User: The target is a DNA primase/polymerase bifunctional N-terminal domain-containing protein, with this sequence: MDTQIGEVNLDWIPLSGIRLGKAGVQFDAVRIDGDAGRCVADLMEELTGGDPGPIVADALGRRPVYFLVPPRSTSHRPWPRVARPFNSGGGRVSYVPVPALSGRTWPLSWRFPPSEADRFVHTPLLNSVAWQLR

The starting design is a 69-residue minibinder: NDYDEELVKVKVKFEREDGSIDEIYFQYFAPKAELNPESIFSIVRELVLAEVSEESDEKDVKILKIERE

Folding the sequences together gives this model.
């Protein structure tokens, strides 16, 4: 059973728990660790008036933040060293962790879930913000 | 730190249901607790099945070799 939000098909989001999701087909991801990632998320929230698009935070380890962006949107632009894009380009299939929208997903959680209006984080804006924090 | 993740990069050789041999390169993040051979095998098998299922109706694969980079 695929996850649905209105008429939007989000079958890459698991129904429960945490699942590795393939980047490069239905979404790309940009990972920024720790406080830097959280600062970028704060700025994205401010600049978008409260609706930055889907953002996942991990409470453990390096405390990464994953910004979920449109597929194929990270490949043809430079990213600062603090921001790691995942798009399965370059001959290696890349997987990132994706939590369900509800239930037990610790240590991952949605800082902002996807919605019909904001299915993805806006890649050009994210890129601009990430370069400010490099 | 046991919760620090590593980016696991693997080359996987596997046998498809028709007997042909294929290879896929993967990367994914895993905490140190999941870097043991049993955890890597379980995750890799799941990922290979996901990849094969995109192009066929196969329900199983046989993992022949996992090489960690």
């Amino acid at each position: 059973m695929d996850t649905q939000i209105g008429e939007v098909n989000l079958d890459w989001i698991p129904l429960s728990g945490i699942r590795l999701g393939k980047a490069g087909v239905q979404f790309d991801a940009v990972r920024i660790d720790g406080d830097a990632g959280r600062c970028v998320a704060d700025l994205m929230e401010e600049l978008t008036g409260g609706d930055p698009g889907p953002i996942v935070a991990d409470a453990l380890g390096r405390r990464p933040v994953y910004f979920l962006v449109p597929p194929r949107s990270t490949s043809h632009r430079p990213w600062p060293r603090v921001a790691r894009p995942f798009n399965s380009g370059g001959g290696r299939v890349s997987y990132v962790p994706v939590p369900a929208l509800s239930g037990r997903t610790w240590p991952l959680s949605w800082r902002f879930p996807p919605s019909e209006a904001d299915r993805f984080v806006h890649t050009p804006l994210l890129n601009s913000v990430a370069w400010q924090l490099r | 730190n046991d919760y620090d993740e590593e980016l696991v990069k693997v080359k996987v050789k596997f046998e498809r249901e028709d007997g042909s041999i294929d290879e896929i390169y993967f990367q994914y993040f895993a905490p140190k607790a999941e870097l043991n051979p049993e955890s890597i095998f379980s995750i890799v098998r799941e990922l290979v099945l996901a990849e094969v299922s995109e192009e066929s109706d196969e329900k199983d694969v046989k993992i022949l070799k996992i090489e960690r980079e």

How does it sit on the target?

Model: The binder's second strand pairs with a target strand, Tyr25 and Gln27 making backbone hydrogen bonds to the stretch from target Val93 to Tyr95. Binder Phe26, Tyr28, Phe29 and Leu47 add nonpolar packing, while several glutamates form salt bridges with target Lys22, Arg31 and Arg92. All structures and effects here come from comparing computed models of the interface, not from measurement.

User: Taking that design as the reference, what does p.Glu5Ser + p.Lys9Glu do?

Model: Both positions lie on the binder's first strand. Glu5 pairs with target Arg31, near the like-charged Asp58, and Lys9 rests against target Arg92. Computed binding goes down sharply. The mutant has no reliable placement, so its contacts are unknown, and neither mutation can be blamed alone.

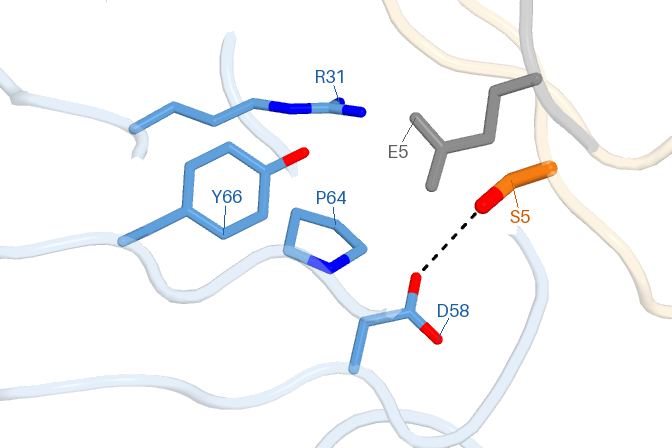
The p.Glu5Ser site with target Arg31, Asp58, Pro64 and Tyr66, showing the old side chain gray, the new one orange and target residues blue. Each close-up shows one of several predicted models, with close polar atoms joined by dashes; only those that persist from model to model count as bonds in the text.

User: What about p.Glu69His?

Model: Glu69, the binder's C-terminal residue, forms a salt bridge with target Arg92. This mutation is predicted to impair binding. His69 finds no lasting partner, and binder Lys9 also loses its contact with Arg92. The negative charge may help hold that arginine against the binder.

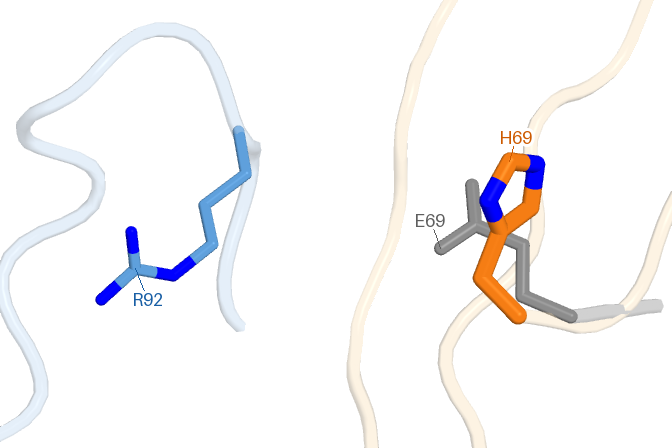
Binder p.Glu69His beside target Arg92.

User: And p.Lys9Trp?

Model: A bulky aromatic ring replaces the flexible lysine lying along target Arg92. The modelled interface deteriorates severely, and no dependable binding arrangement emerges. Tryptophan can stack on arginine in general, but it apparently cannot stand in for this lysine.

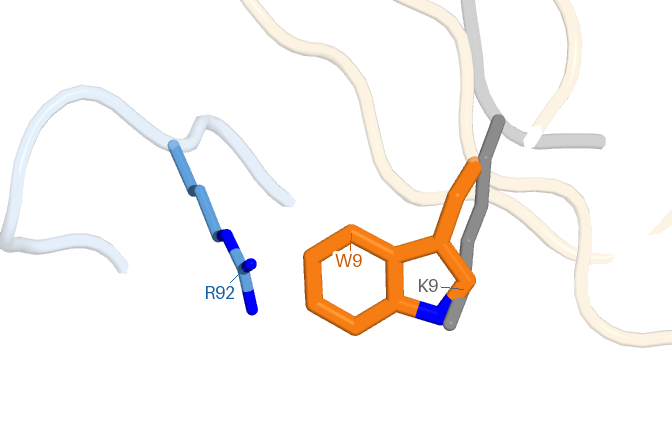
Binder p.Lys9Trp with target Arg92.

User: How does p.Tyr3Ile + p.Lys9Asp fare?

Model: Tyr3, in the binder's N-terminal loop, touches target Leu60, and Lys9 touches target Arg92. The mutant is expected to be a much weaker binder, and its position on the target is uncertain. An acid near arginine sounds attractive, yet both mutants with an acid at position 9 fare badly, although each carries a second mutation.

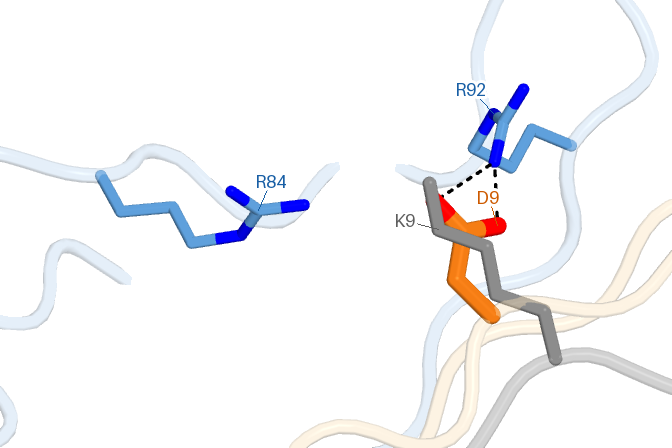
The p.Lys9Asp site with target Arg84 and Arg92.

User: What happens with p.Glu5Phe + p.Glu51Ala?

Model: Binder Glu5 pairs with target Arg31. Glu51, on the binder's helix, bridges to target Lys22, touches Val93 and hydrogen-bonds to Tyr95. Together the mutations are predicted to be damaging. Phe5 reaches target Ile18, Pro97 and Leu108, and binder Tyr3, Asp4 and Gln27 gain contacts with target Trp106, Gly61 and Phe86, respectively. Ala51, however, makes no persistent contact. The new packing probably fails to repay the lost polar interactions.

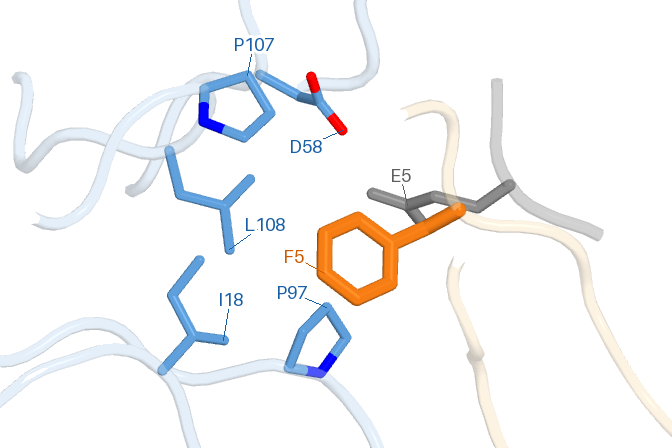
The p.Glu5Phe site, with the old binder laid onto the new pose, among target Ile18, Asp58, Pro97, Pro107 and Leu108.

User: What does p.Lys9Gln do?

Model: It keeps a fairly long polar side chain where lysine meets target Arg92, but removes the charge. Computed binding falls steeply, leaving no trustworthy pose. Lysine seems specifically favored here, though its packing contact alone does not explain why.

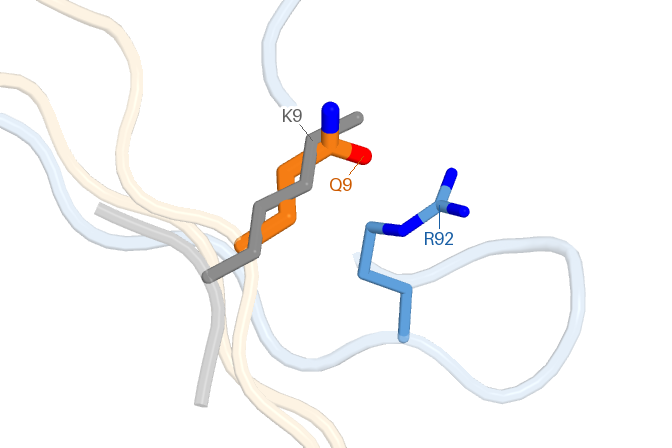
Binder p.Lys9Gln next to target Arg92.

User: And p.Phe26Glu?

Model: Phe26, on the binder's pairing strand, covers target Val93 and Tyr95. The mutation is predicted to be highly damaging, and the mutant cannot be placed with confidence. A likely reason is the cost of burying a carboxylate against a largely nonpolar patch.

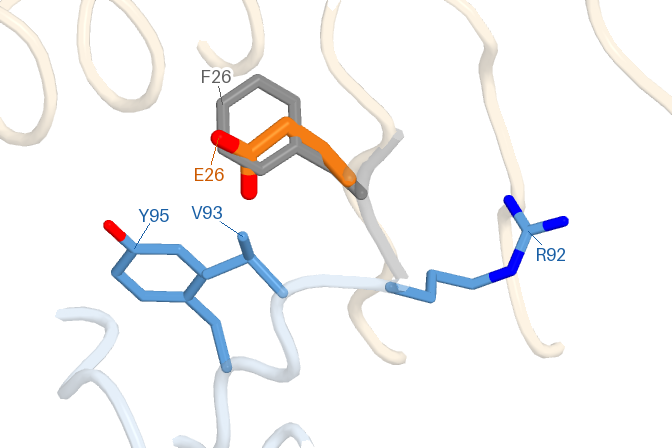
The p.Phe26Glu mutant laid onto the earlier design's pose, with target Arg92, Val93 and Tyr95.

User: What about p.Tyr25Lys + p.Phe26Val?

Model: Binder Tyr25 leans on target Arg92 and shares a backbone hydrogen bond with Val93, while Phe26 covers target Val93 and Tyr95. The modelled interface improves, and this mutant becomes the reference. Lys25 keeps both of the tyrosine's interactions despite the nearby like charge. Val26 still touches Tyr95, and the backbones of binder Val26 and Val10 gain hydrogen bonds to Arg92. Valine is nonpolar and favors strands, which may help, but neither mutation can be credited separately.

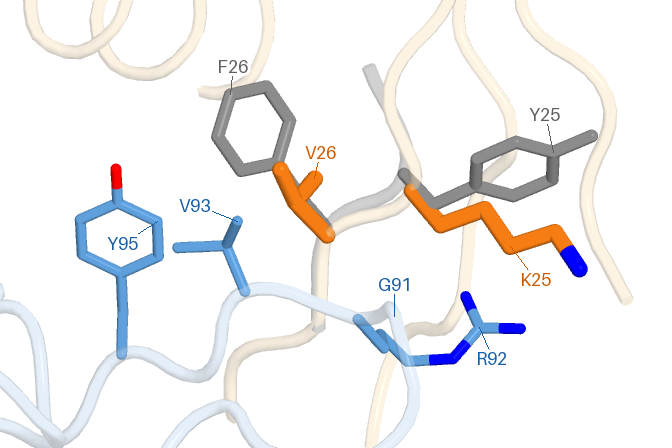
Binder p.Tyr25Lys + p.Phe26Val with target Gly91, Arg92, Val93 and Tyr95.

User: How does p.Asp4His compare with that reference?

Model: Asp4, in the binder's N-terminal loop, lies against target Arg62. Computed binding goes down. His4 has no stable contact, and binder Val26 loses its backbone bond to target Arg92. An acid plausibly suits the neighborhood of Arg62 better than a mostly neutral ring.

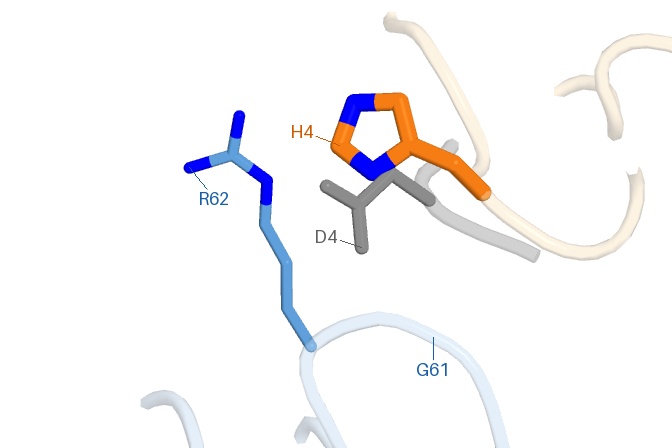
Binder p.Asp4His with target Gly61 and Arg62.

User: And p.Val26Leu + p.Phe29Tyr?

Model: On the binder's second strand, Val26 contacts target Tyr95 and Arg92, and Phe29 sits against target Arg31 and Phe86. The pair is predicted to impair binding greatly, with no convincing docked arrangement. Leucine's greater bulk or tyrosine's added hydroxyl may fit poorly, but their effects cannot be separated.

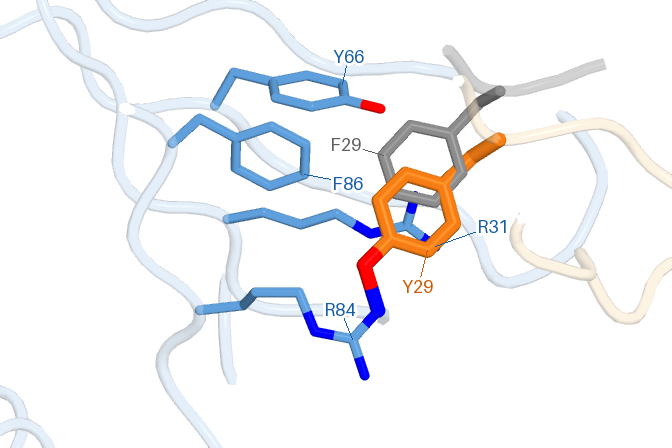
The p.Phe29Tyr site with target Arg31, Tyr66, Arg84 and Phe86.

User: What does p.Glu5Arg do?

Model: It reverses the charge of the binder residue that pairs with target Arg31 near Asp58. The mutation is predicted to be tolerated, with no clear gain, so the reference stays. Arg5 pairs with Asp58 instead and touches target Pro97 and Leu108. Binder Asp4 adds a contact with target Gly61, and binder Phe29 with target Val96 and Pro97. One set of interactions seems to compensate for the other.

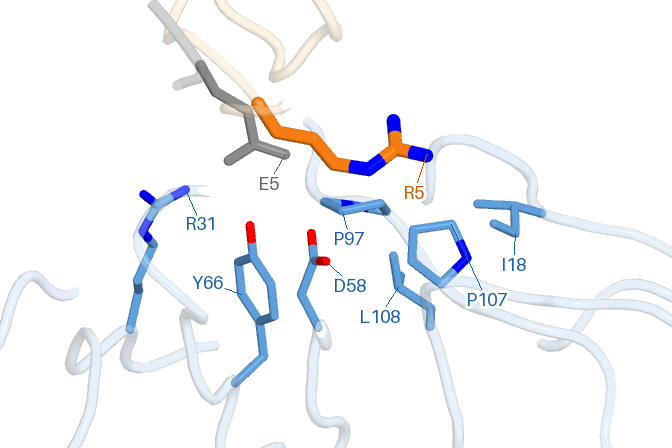
Binder p.Glu5Arg among target Ile18, Arg31, Asp58, Tyr66, Pro97, Pro107 and Leu108.

User: What about p.Glu69Asp?

Model: This shortens the binder's terminal acid, the partner of target Arg92. Computed binding is about the same, and the mutation is not carried forward. Asp69 keeps the salt bridge. Taken with the histidine mutant, this suggests that charge matters more here than reach.

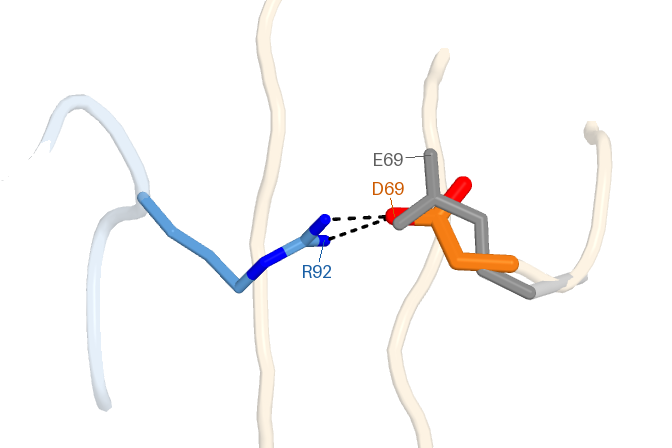
Binder p.Glu69Asp beside target Arg92.

User: And p.Asn1Leu?

Model: The binder's first residue only grazes target Gly61. The mutant is expected to be a weaker binder. Leu1 settles on nothing in the target, and the contacts offer little explanation for the decline.

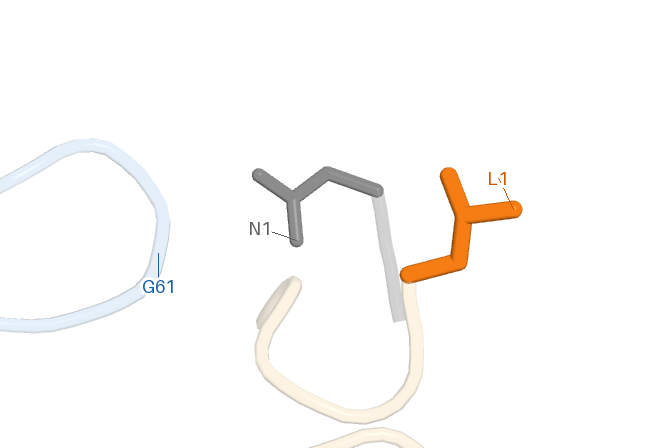
Binder p.Asn1Leu with target Gly61.

User: How does p.Glu51Asp + p.Glu54Asp fare?

Model: Both glutamates on the binder's helix pair with target Lys22, and Glu51 also contacts target Val93 and Tyr95. The modelled interface neither improves nor deteriorates appreciably, so the reference stands. Both aspartates keep their salt bridges. Position 51 loses its other contacts, and binder Val10 and Val26 lose their backbone bonds to target Arg92, while the backbone of binder Leu47 gains one to Tyr95. Pairing with Lys22 appears to be these acids' main job.

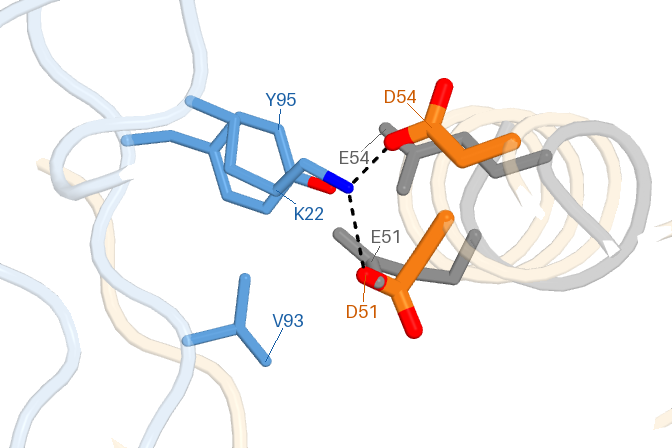
Binder p.Glu51Asp + p.Glu54Asp with target Lys22, Val93 and Tyr95.

User: What happens with p.Glu5Asp?

Model: It removes one methylene from the binder acid that pairs with target Arg31 and sits close to Asp58. Computed binding goes up markedly, making this mutant the reference. Asp5 keeps Arg31 and adds both a salt bridge and a backbone hydrogen bond with target Arg62, while the close approach to Asp58 disappears. The shorter side chain probably places its charge where both arginines can reach it, with less repulsion.

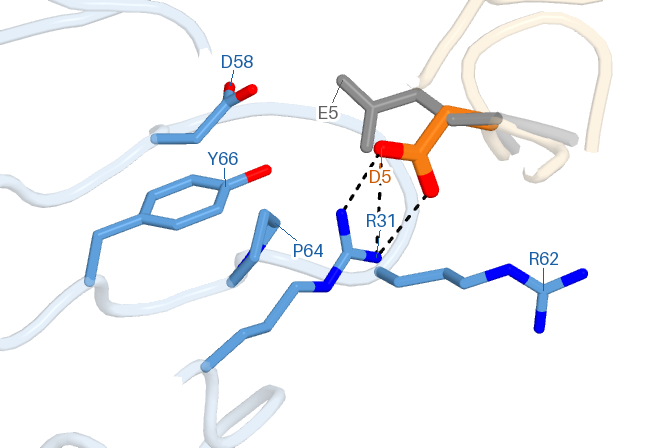
Binder p.Glu5Asp with target Arg31, Asp58, Arg62, Pro64 and Tyr66.

User: And p.Phe14Tyr?

Model: Phe14, on the binder's first strand, has no regular contact with the target. The mutation is predicted to be neutral and is not kept. Tyr14 also stays off the target, which probably explains the result. Binder Glu51 stops touching target Val93, at no evident cost.

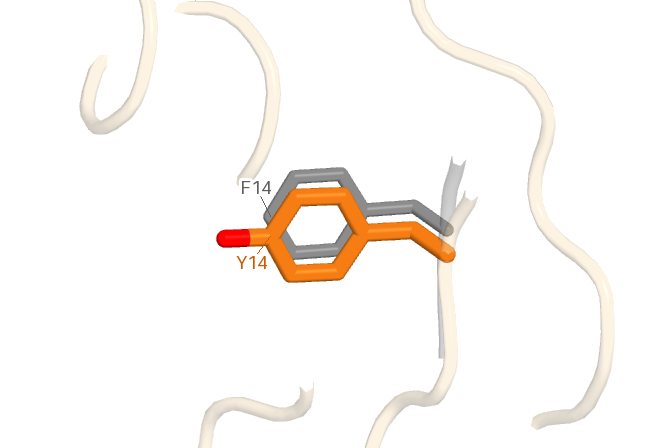
Binder p.Phe14Tyr, with no target residue close enough to draw.

User: What does p.Asp60Asn do?

Model: Asp60 lies in a binder loop that it does not anchor to the target. Computed binding holds level, and the reference is unchanged. Asn60 finds no target partner either, so this charge seems unimportant to the interface.

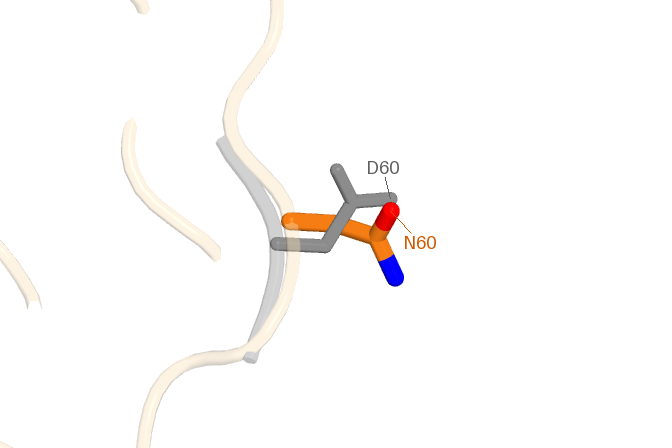
Binder p.Asp60Asn, with no target residue near enough to show.

User: Which design comes out best overall?

Model: The one carrying p.Glu5Asp + p.Tyr25Lys + p.Phe26Val. Its interface is confidently modelled, and it is expected to be a much stronger binder than the starting design. Its sequence is: NDYDDELVKVKVKFEREDGSIDEIKVQYFAPKAELNPESIFSIVRELVLAEVSEESDEKDVKILKIERE

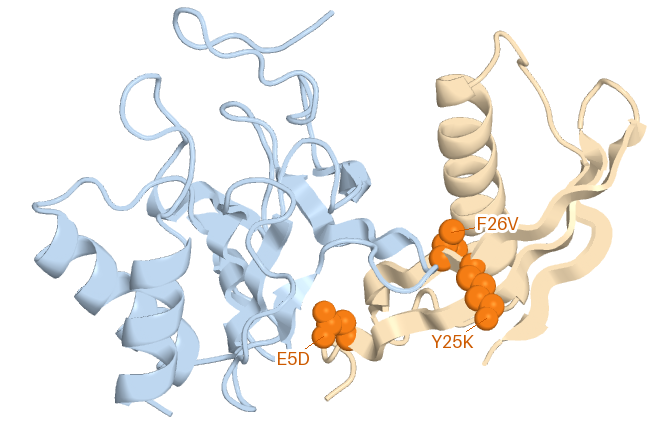
The whole final complex, with the target pale blue, the binder pale orange and side chains that differ from the start as orange spheres.

User: So what does this target want from a binder?

Model: The predictions favor a strand that pairs with target Val93 and Tyr95 through the backbones of binder positions 25 and 27, flanked by nonpolar packing. Valine at 26, introduced together with Lys25, fits against target Tyr95. Binder Tyr28 and Leu47 cover target Leu20, though neither is varied here, and binder Phe29 meets target Arg31, Arg84 and Phe86.

Around that core, they favor acids facing the target's basic residues. Length matters at binder position 5, where aspartate engages both target Arg31 and Arg62. Either acid serves at binder positions 51 and 54, opposite target Lys22, and at 69, opposite target Arg92. Charge matching is not the whole story, however: binder Lys9 is best kept, even beside that arginine.

The predictions argue against an acid at binder position 26, histidine at 4 or 69, and leucine at 1. They also disfavor combining Leu26 with Tyr29, or trading the acids at 5 and 51 together for nonpolar side chains.